Designing an antibody Fv against a PepSY domain-containing protein

The target is a bacterial PepSY domain-containing protein: MSDSDTSSDNKVTRSNVIDKVEAYEGHPLDTDTYTFKEPEQNEDGDWGFSILDKEGNLEGSYIVTSDGEVTKYDENGGEIE

Here is the starting Fv, with each chain numbered sequentially: VH: QVQLQESGPGLVAPSQSLSITCTVSGFSLSYAEVNWVRQPPGKGLEWLGMIRRRGTAYYNSALKSRLSISKDNSKSQVFLKMNSLHTDDTARYYCARGHPKRKTYWGQGTTVTVSS VL: DIVLTQSPASLSASVGETVTITCRASGNIRNFVAWYQQKQGKSPQLLVYYASKLADGVPSRFSGSGSGTQYSLKINSLQPDDFGSYYCQHTYSYPTTFGGGTKLEIK

Predicted structure:
Amino acid sequence: MSDSDTSSDNKVTRSNVIDKVEAYEGHPLDTDTYTFKEPEQNEDGDWGFSILDKEGNLEGSYIVTSDGEVTKYDENGGEIE
Amino acid sequence: QVQLQESGPGLVAPSQSLSITCTVSGFSLSYAEVNWVRQPPGKGLEWLGMIRRRGTAYYNSALKSRLSISKDNSKSQVFLKMNSLHTDDTARYYCARGHPKRKTYWGQGTTVTVSS
Amino acid sequence: DIVLTQSPASLSASVGETVTITCRASGNIRNFVAWYQQKQGKSPQLLVYYASKLADGVPSRFSGSGSGTQYSLKINSLQPDDFGSYYCQHTYSYPTTFGGGTKLEIK
């Protein structure tokens, strides 16, 4: 449980959070269709970022917990399975 | 329980159009992506296309000019249309729901034979 | 389009053996590979996604590995229920093409 025990596979960082989301999706994020906002970390250690269409309208968002669990949300904040 | 079921015409003449309906239950099309895959007799799987939860569709490059995929969320139905059929289009056609954290669910498929 | 070359096309093995099926991509697909099992007369079922992650309910005797353009599915200690066809599919870009398949038969 020490900081020396963190592996790159388990710890979510700015440099790997997109990779965690892409692994969750099973494909690269579609940057031709959508704009993905820069991931930001909250005080609980969770990462979040929005999905926008190319006109700037909210399409959804992701939350990635500090231990790597990904949740996707629709434009109204409803969890997508 | 999640289920998908394909319904199609069975036998179709060459040059005509194919319409297959995928009826889903146990989940909402508003929150799921659906793929279409076909398998000719004795051959492998071929991805045809998919539709995202909000209705954008993507297609197999070789078939794109002949395919359209649409859906009706309120009826829990996804539609595949293919124009200008050839005998090579004879196959079992599947619809499938995928999600990376869960096992995928496939319909049992419907056989379409293209023959005069 | 990315082409997947799957080998072998067919394979005979006995219960209890270990087999490996390979999938080579025509370009780097960054681990965006899924493996499916299809038993005779049935729909395909997901075994592995993102090269090495097991789908829900898949026994740990299945494992996926690889990177870049080379990927493998390994089945340890074959069970009678494992015989059937296996397909890789990349999910790196549209179209998300399948490999040609491997038929695994009882020896």

Every structure and every effect on binding we discuss is a model's prediction, with no laboratory measurement behind it.

1. We begin with VH P100Y, VH R102T and VL F32L, which bring a large predicted loss. In the starting design, VH Pro100 rests against the target's Tyr24 and Glu25, while VL Phe32 spreads its ring across Glu22, Gly26, His27 and Pro28. VH Arg102 has no stable partner. After the swaps, the model cannot place the antibody with confidence. Leucine may be a poor substitute for that flat ring, but any of the three could be responsible.

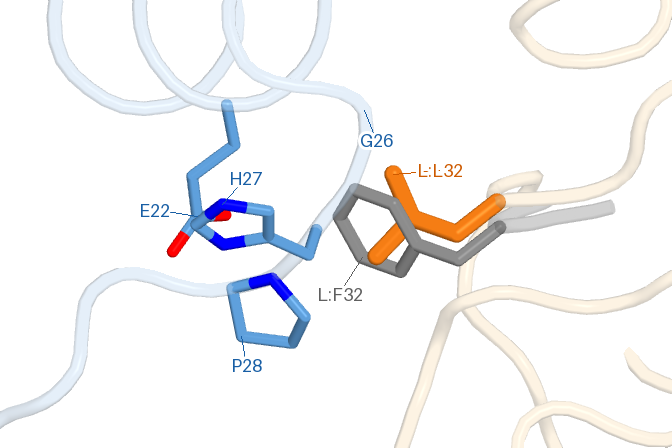
VL F32L beside target Glu22, Gly26, His27 and Pro28, with the old side chain gray, the new one orange and target residues blue. Only one of the repeated predictions is pictured each time, with dashes for its possible hydrogen bonds; the description keeps to bonds found in a majority of the models.

2. VH Y31S with VH R52L is predicted to bind better. VH Tyr31 lies against the target's Ile80, whereas serine only grazes Asp74 and Ile80. VH Arg52 gives up a salt bridge to the target's Asp30, and leucine brushes Thr33 and Tyr34. Nearby, VH Arg54 trades a bridge to Glu75 for one to Asp53. Perhaps a nonpolar side chain suits the surface around Tyr34. Both swaps enter the running best.

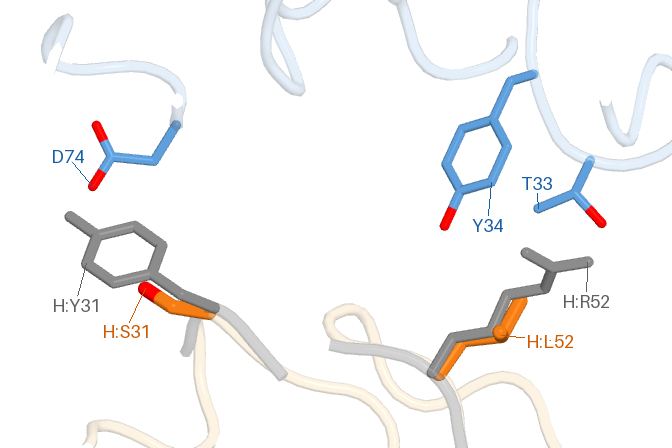
VH Y31S and R52L near target Thr33, Tyr34 and Asp74, with the old binder overlaid on the new pose.

3. VH S31R and VL Y94S leave the prediction about level. The arginine makes a salt bridge to the target's Asp74 and a hydrogen bond to the Glu79 backbone. VL position 94 loses its faint touch on Asp30, and VH Arg54 switches from Asp53 back to Glu75. New polar contacts, then, need not add up to a gain, and neither swap is kept.

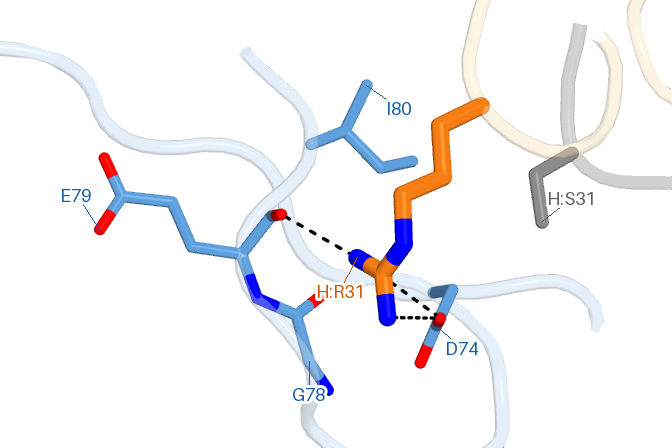
VH S31R with target Asp74, Gly78, Glu79 and Ile80.

4. Next, VH Y58F and VL T96Y come out ahead in the prediction. Removing the hydroxyl from VH Tyr58 ends its hydrogen bond to the target's Thr33, leaving a ring that skims Asp30. VL Tyr96 just reaches the target's His27, where threonine has no lasting contact. Such light contacts do not explain the gain, but both swaps carry forward.

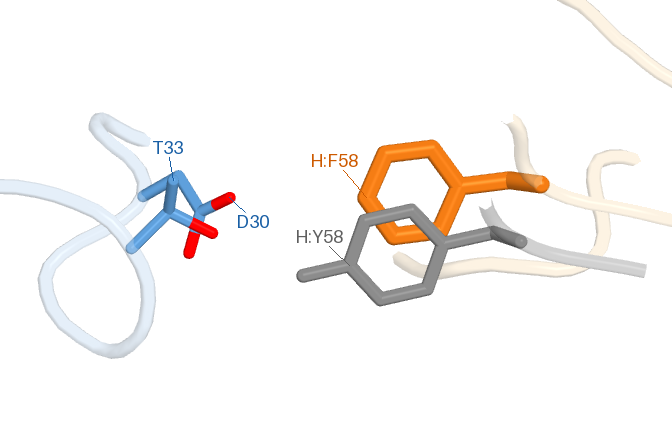
VH Y58F beside target Asp30 and Thr33.

5. With VH R97W and VL Y50H, the design is less likely to bind, by the model. VH Arg97 donates a hydrogen bond to the backbone of the target's Glu81, and tryptophan finds no replacement. VL position 50 sits against Ala23 with either ring, and VH Ser31 settles onto Ile80. The missing hydrogen bond is a plausible cause. The running best stands.

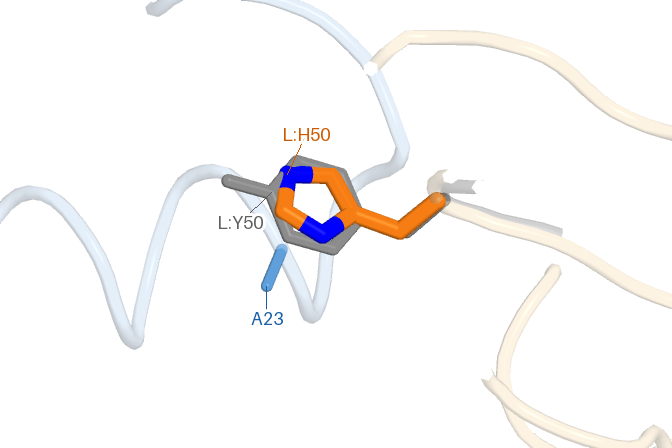
VL Y50H next to target Ala23.

6. VH R102K and VL F32V are predicted to bind far worse, and are dropped. No reliable arrangement of the complex emerges. The VH swap preserves a positive charge at a position with no regular target contact, so suspicion falls on the VL swap. A short, branched valine probably cannot cover the target's Glu22 and Gly26 to Pro28 as phenylalanine does.

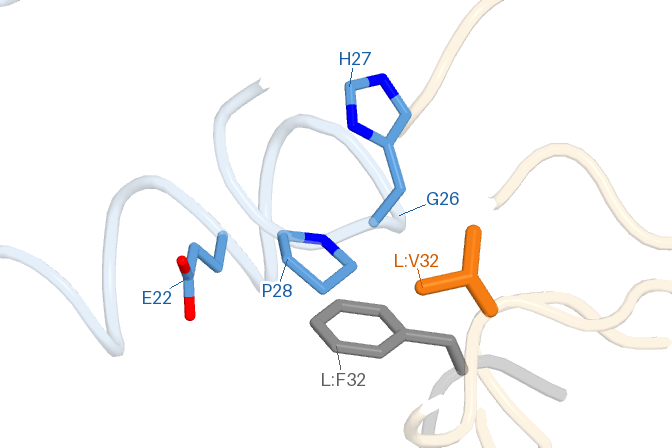
VL F32V with target Glu22, Gly26, His27 and Pro28.

7. VH G55D, VH T56I and VL V33A together give a predicted gain. None of the old residues consistently meets the target, and of the new ones only VH Ile56 does, lightly, at Thr33. The contacts tell us little here, although an effect on loop shape is conceivable. All three swaps join the running best.

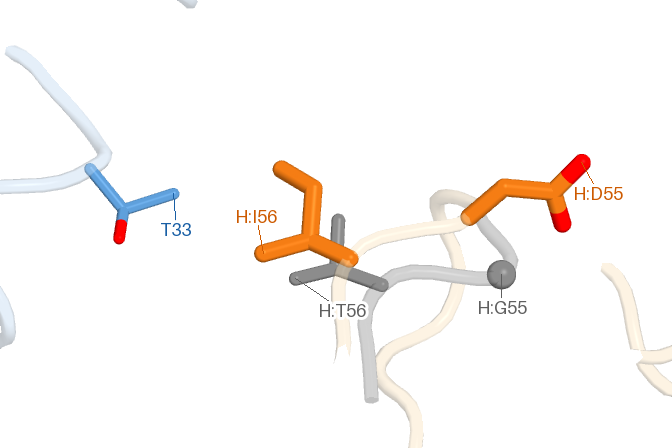
VH T56I and G55D shown with target Thr33.

8. VH F58Y with VL Y50W comes out behind in the prediction. VH Phe58 only skirts the target's Asp30 and Thr33, and tyrosine restores the hydrogen bond to Thr33. VL Trp50 leans on Ala23, as the smaller tyrosine does. As in trial 4, the design without that hydrogen bond fares better, though each comparison includes a second swap. We keep neither change.

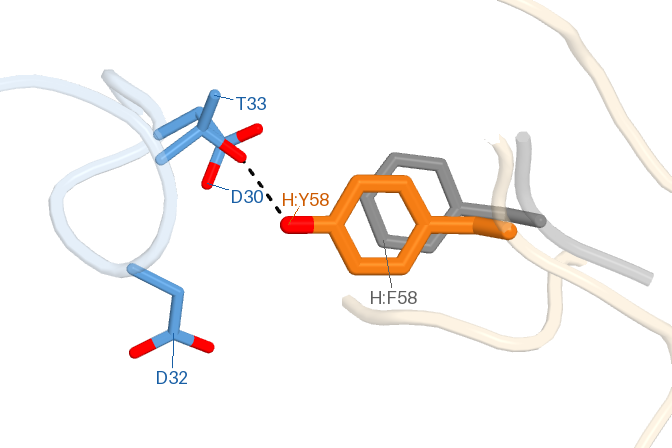
VH F58Y near target Asp30, Asp32 and Thr33.

9. VH A57E and VH H99P make no real difference to predicted binding. VH position 57 engages nothing consistently either way. VH His99 grazes the target's Tyr24 and Glu25, while proline nestles against His27. Around it, VH Arg97 gains a salt bridge to Glu81 and VH Lys101 packs against Glu25. VH Arg54 adds a bridge to Glu75 but loses its packing against Glu59. For all this rearrangement, the running best is unchanged.

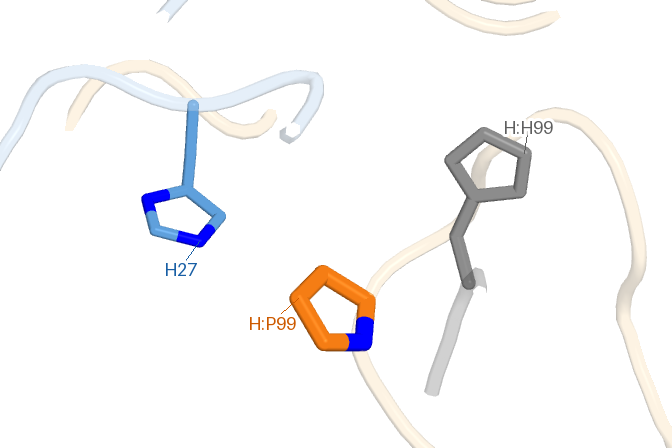
VH H99P beside target His27, with the old binder superimposed on the new pose.

10. Pairing VH H99P with VL A55G also gives a predicted tie. Proline again meets the target's His27, VH Arg97 and Lys101 gain the same contacts, and VH Ser31 rests on Ile80. VL position 55 has no stable contact before or after. Proline therefore looks tolerated in two settings, without evident benefit, and this pair is set aside.

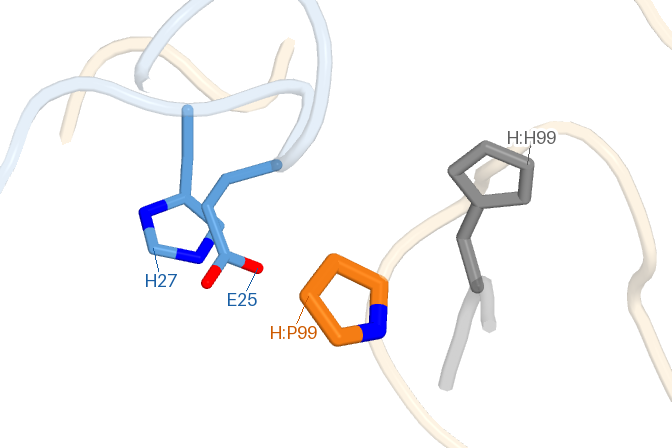
VH H99P with target Glu25 and His27, the old binder laid over the new pose.

11. VH S31G, VL R30K and VL Y96F bring a predicted loss. VL Arg30 forms a salt bridge with the target's Glu22, which lysine fails to hold despite its matching charge. Arginine's longer reach and broader charged group may matter. The other changes look subtler: VH Gly31 still brushes Ile80 but no longer Asp74, and VL Phe96 still brushes His27. None is retained.

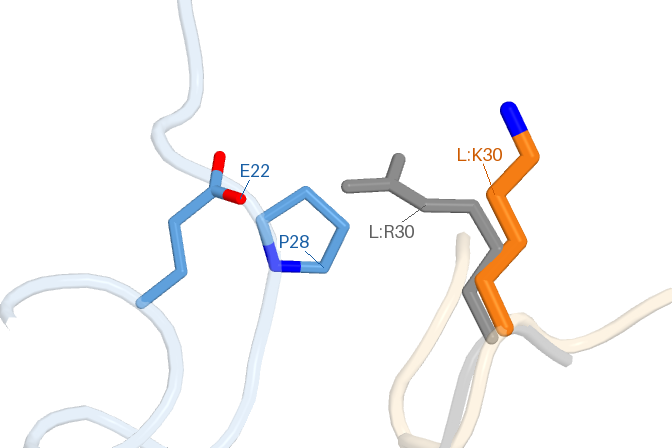
VL R30K near target Glu22 and Pro28.

12. With VH S31Y, VH R97Q and VL R30M, the design falls far behind in the prediction. VH Tyr31 packs against the target's Asp74, Glu75 and Ile80 and hydrogen-bonds to Glu75, much more than serine manages. But the neutral replacements for the arginines lose both the Glu81 backbone bond and the Glu22 salt bridge. Those losses may dominate, though the tyrosine itself may not help. The running best stays.

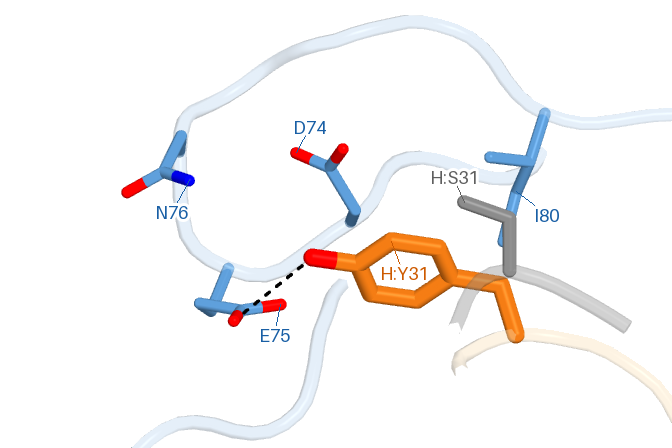
VH S31Y among target Asp74, Glu75, Asn76 and Ile80.

13. VH L52V, VH I56L and VL T91D make binding far less likely, by the model, and are discarded. In the running best, VH Leu52 lies against the target's Tyr34, and VL Thr91 hydrogen-bonds to the Gly26 backbone. The new complex is too uncertain for us to read contacts. Aspartate could lose that bond while bringing negative charge toward an acidic target, and valine may fall short of Tyr34.

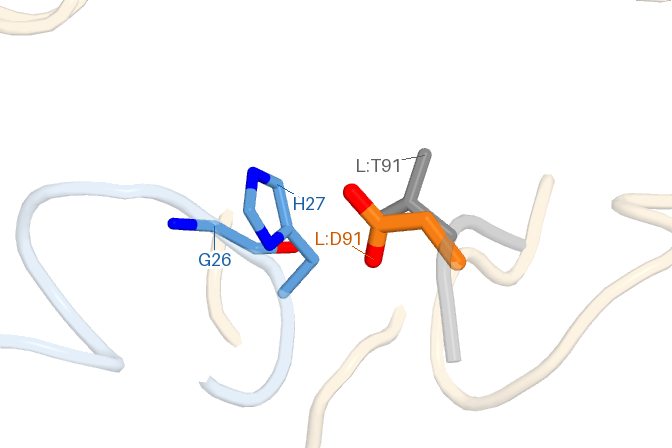
VL T91D beside target Gly26 and His27.

14. VH R54K, VH R97N and VL F32I produce a large predicted loss, with no trustworthy placement of the antibody. Three sites are disturbed at once: VH Arg54's salt bridges to the target's Asp53 and Glu59, VH Arg97's bond to Glu81, and VL Phe32's broad packing. We cannot apportion blame, though an aliphatic replacement for that ring again accompanies a steep drop. Nothing carries forward.

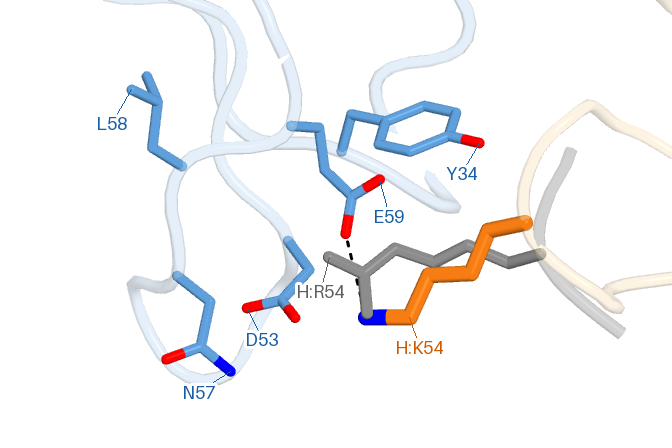
VH R54K with target Tyr34, Asp53, Asn57, Leu58 and Glu59.

15. The combination of VH L52S, VH F58H and VL K53L is predicted to bind worse. Serine gives up VH Leu52's packing against the target's Tyr34, and histidine loses VH Phe58's light contacts with Asp30 and Thr33. VL position 53 grazes Ala23 either way. VH Arg54 gains a bridge to Glu75, apparently too little to offset the lost nonpolar contact. We stay with the running best.

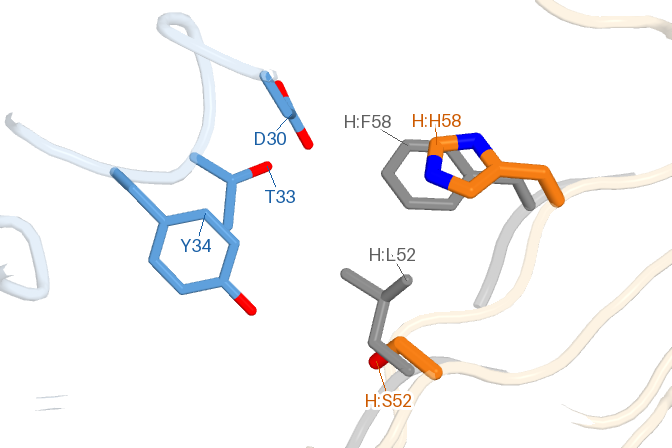
VH L52S and F58H near target Asp30, Thr33 and Tyr34.

16. VH R97Y and VL T91Q come out behind in the prediction and are not kept. Both hydrogen bonds to the target's backbone at these positions disappear, one to Glu81 and one to Gly26. VH Tyr97 finds no lasting partner, and VL Gln91 merely skims Glu25 through Pro28, although VH His99 now packs against Tyr24. Loose contact seems a poor exchange for well-placed hydrogen bonds.

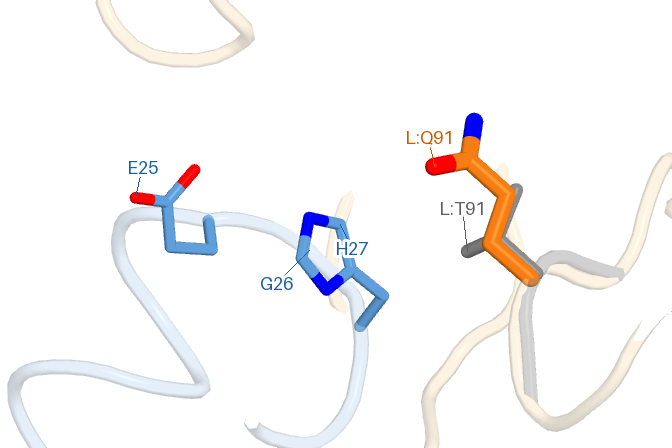
VL T91Q alongside target Glu25, Gly26 and His27.

17. VH R53L, VL Y49K and VL Y92G are predicted to bind far worse. VH Arg53 bridges to the target's Glu59 and Glu75, bonds to the Glu59 backbone and rests on Ile80, and leucine's side chain could supply only the packing. Glycine removes the VL Tyr92 ring from Pro28, while the framework residue VL Tyr49 has just glancing contacts with Ala23 and Tyr24 to lose. The model settles on no convincing complex, and the running best holds.

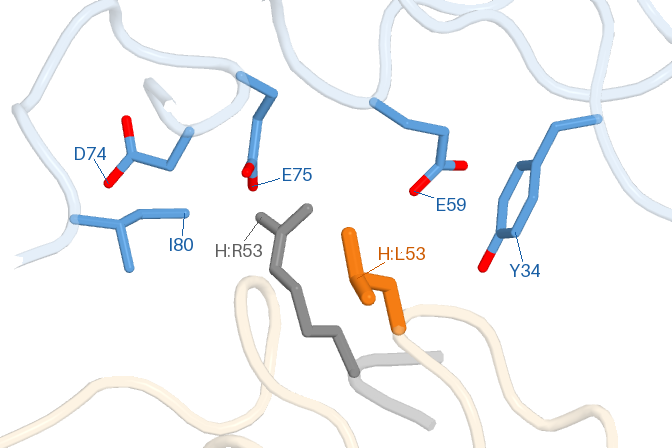
VH R53L with target Tyr34, Glu59, Asp74, Glu75 and Ile80.

The overall best is the design from trial 7, carrying VH Y31S, R52L, G55D, T56I and Y58F, plus VL V33A and T96Y. It is predicted to bind far better than the start, with moderate confidence in the modelled interface.

Here is its sequence: VH: QVQLQESGPGLVAPSQSLSITCTVSGFSLSSAEVNWVRQPPGKGLEWLGMILRRDIAFYNSALKSRLSISKDNSKSQVFLKMNSLHTDDTARYYCARGHPKRKTYWGQGTTVTVSS VL: DIVLTQSPASLSASVGETVTITCRASGNIRNFAAWYQQKQGKSPQLLVYYASKLADGVPSRFSGSGSGTQYSLKINSLQPDDFGSYYCQHTYSYPYTFGGGTKLEIK

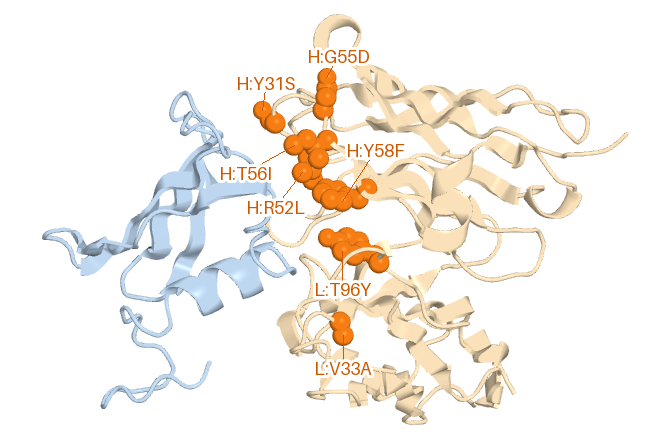
The whole final complex, with the target pale blue, the binder pale orange and side chains that differ from the start as orange spheres.

So what does this target want? The predictions favor arginines facing its acidic residues: VH Arg53 at Glu59 and Glu75, VH Arg54 at Asp53 and Glu59, VH Arg97 at the Glu81 backbone, and VL Arg30 at Glu22. VH Lys101, never swapped, bridges to Glu79 and lies against Tyr24, while VH Pro100 rests on Glu81.

Along the target's stretch from Glu22 to Pro28, they favor aromatic rings at VL Phe32, Tyr50 and Tyr92, with a small hydrogen-bonding threonine at VL 91. Near the target's Thr33 and Tyr34, they lean toward nonpolar residues, VH Leu52, Ile56 and Phe58, even at the cost of polar contacts.

They argue against making VL Phe32 aliphatic, giving VL 91 an acidic or longer side chain, or replacing those arginines, even with lysine. Every trial combines swaps, so these preferences are inferences, best supported where the pattern repeats, as it does at VL Phe32 and VH Arg97.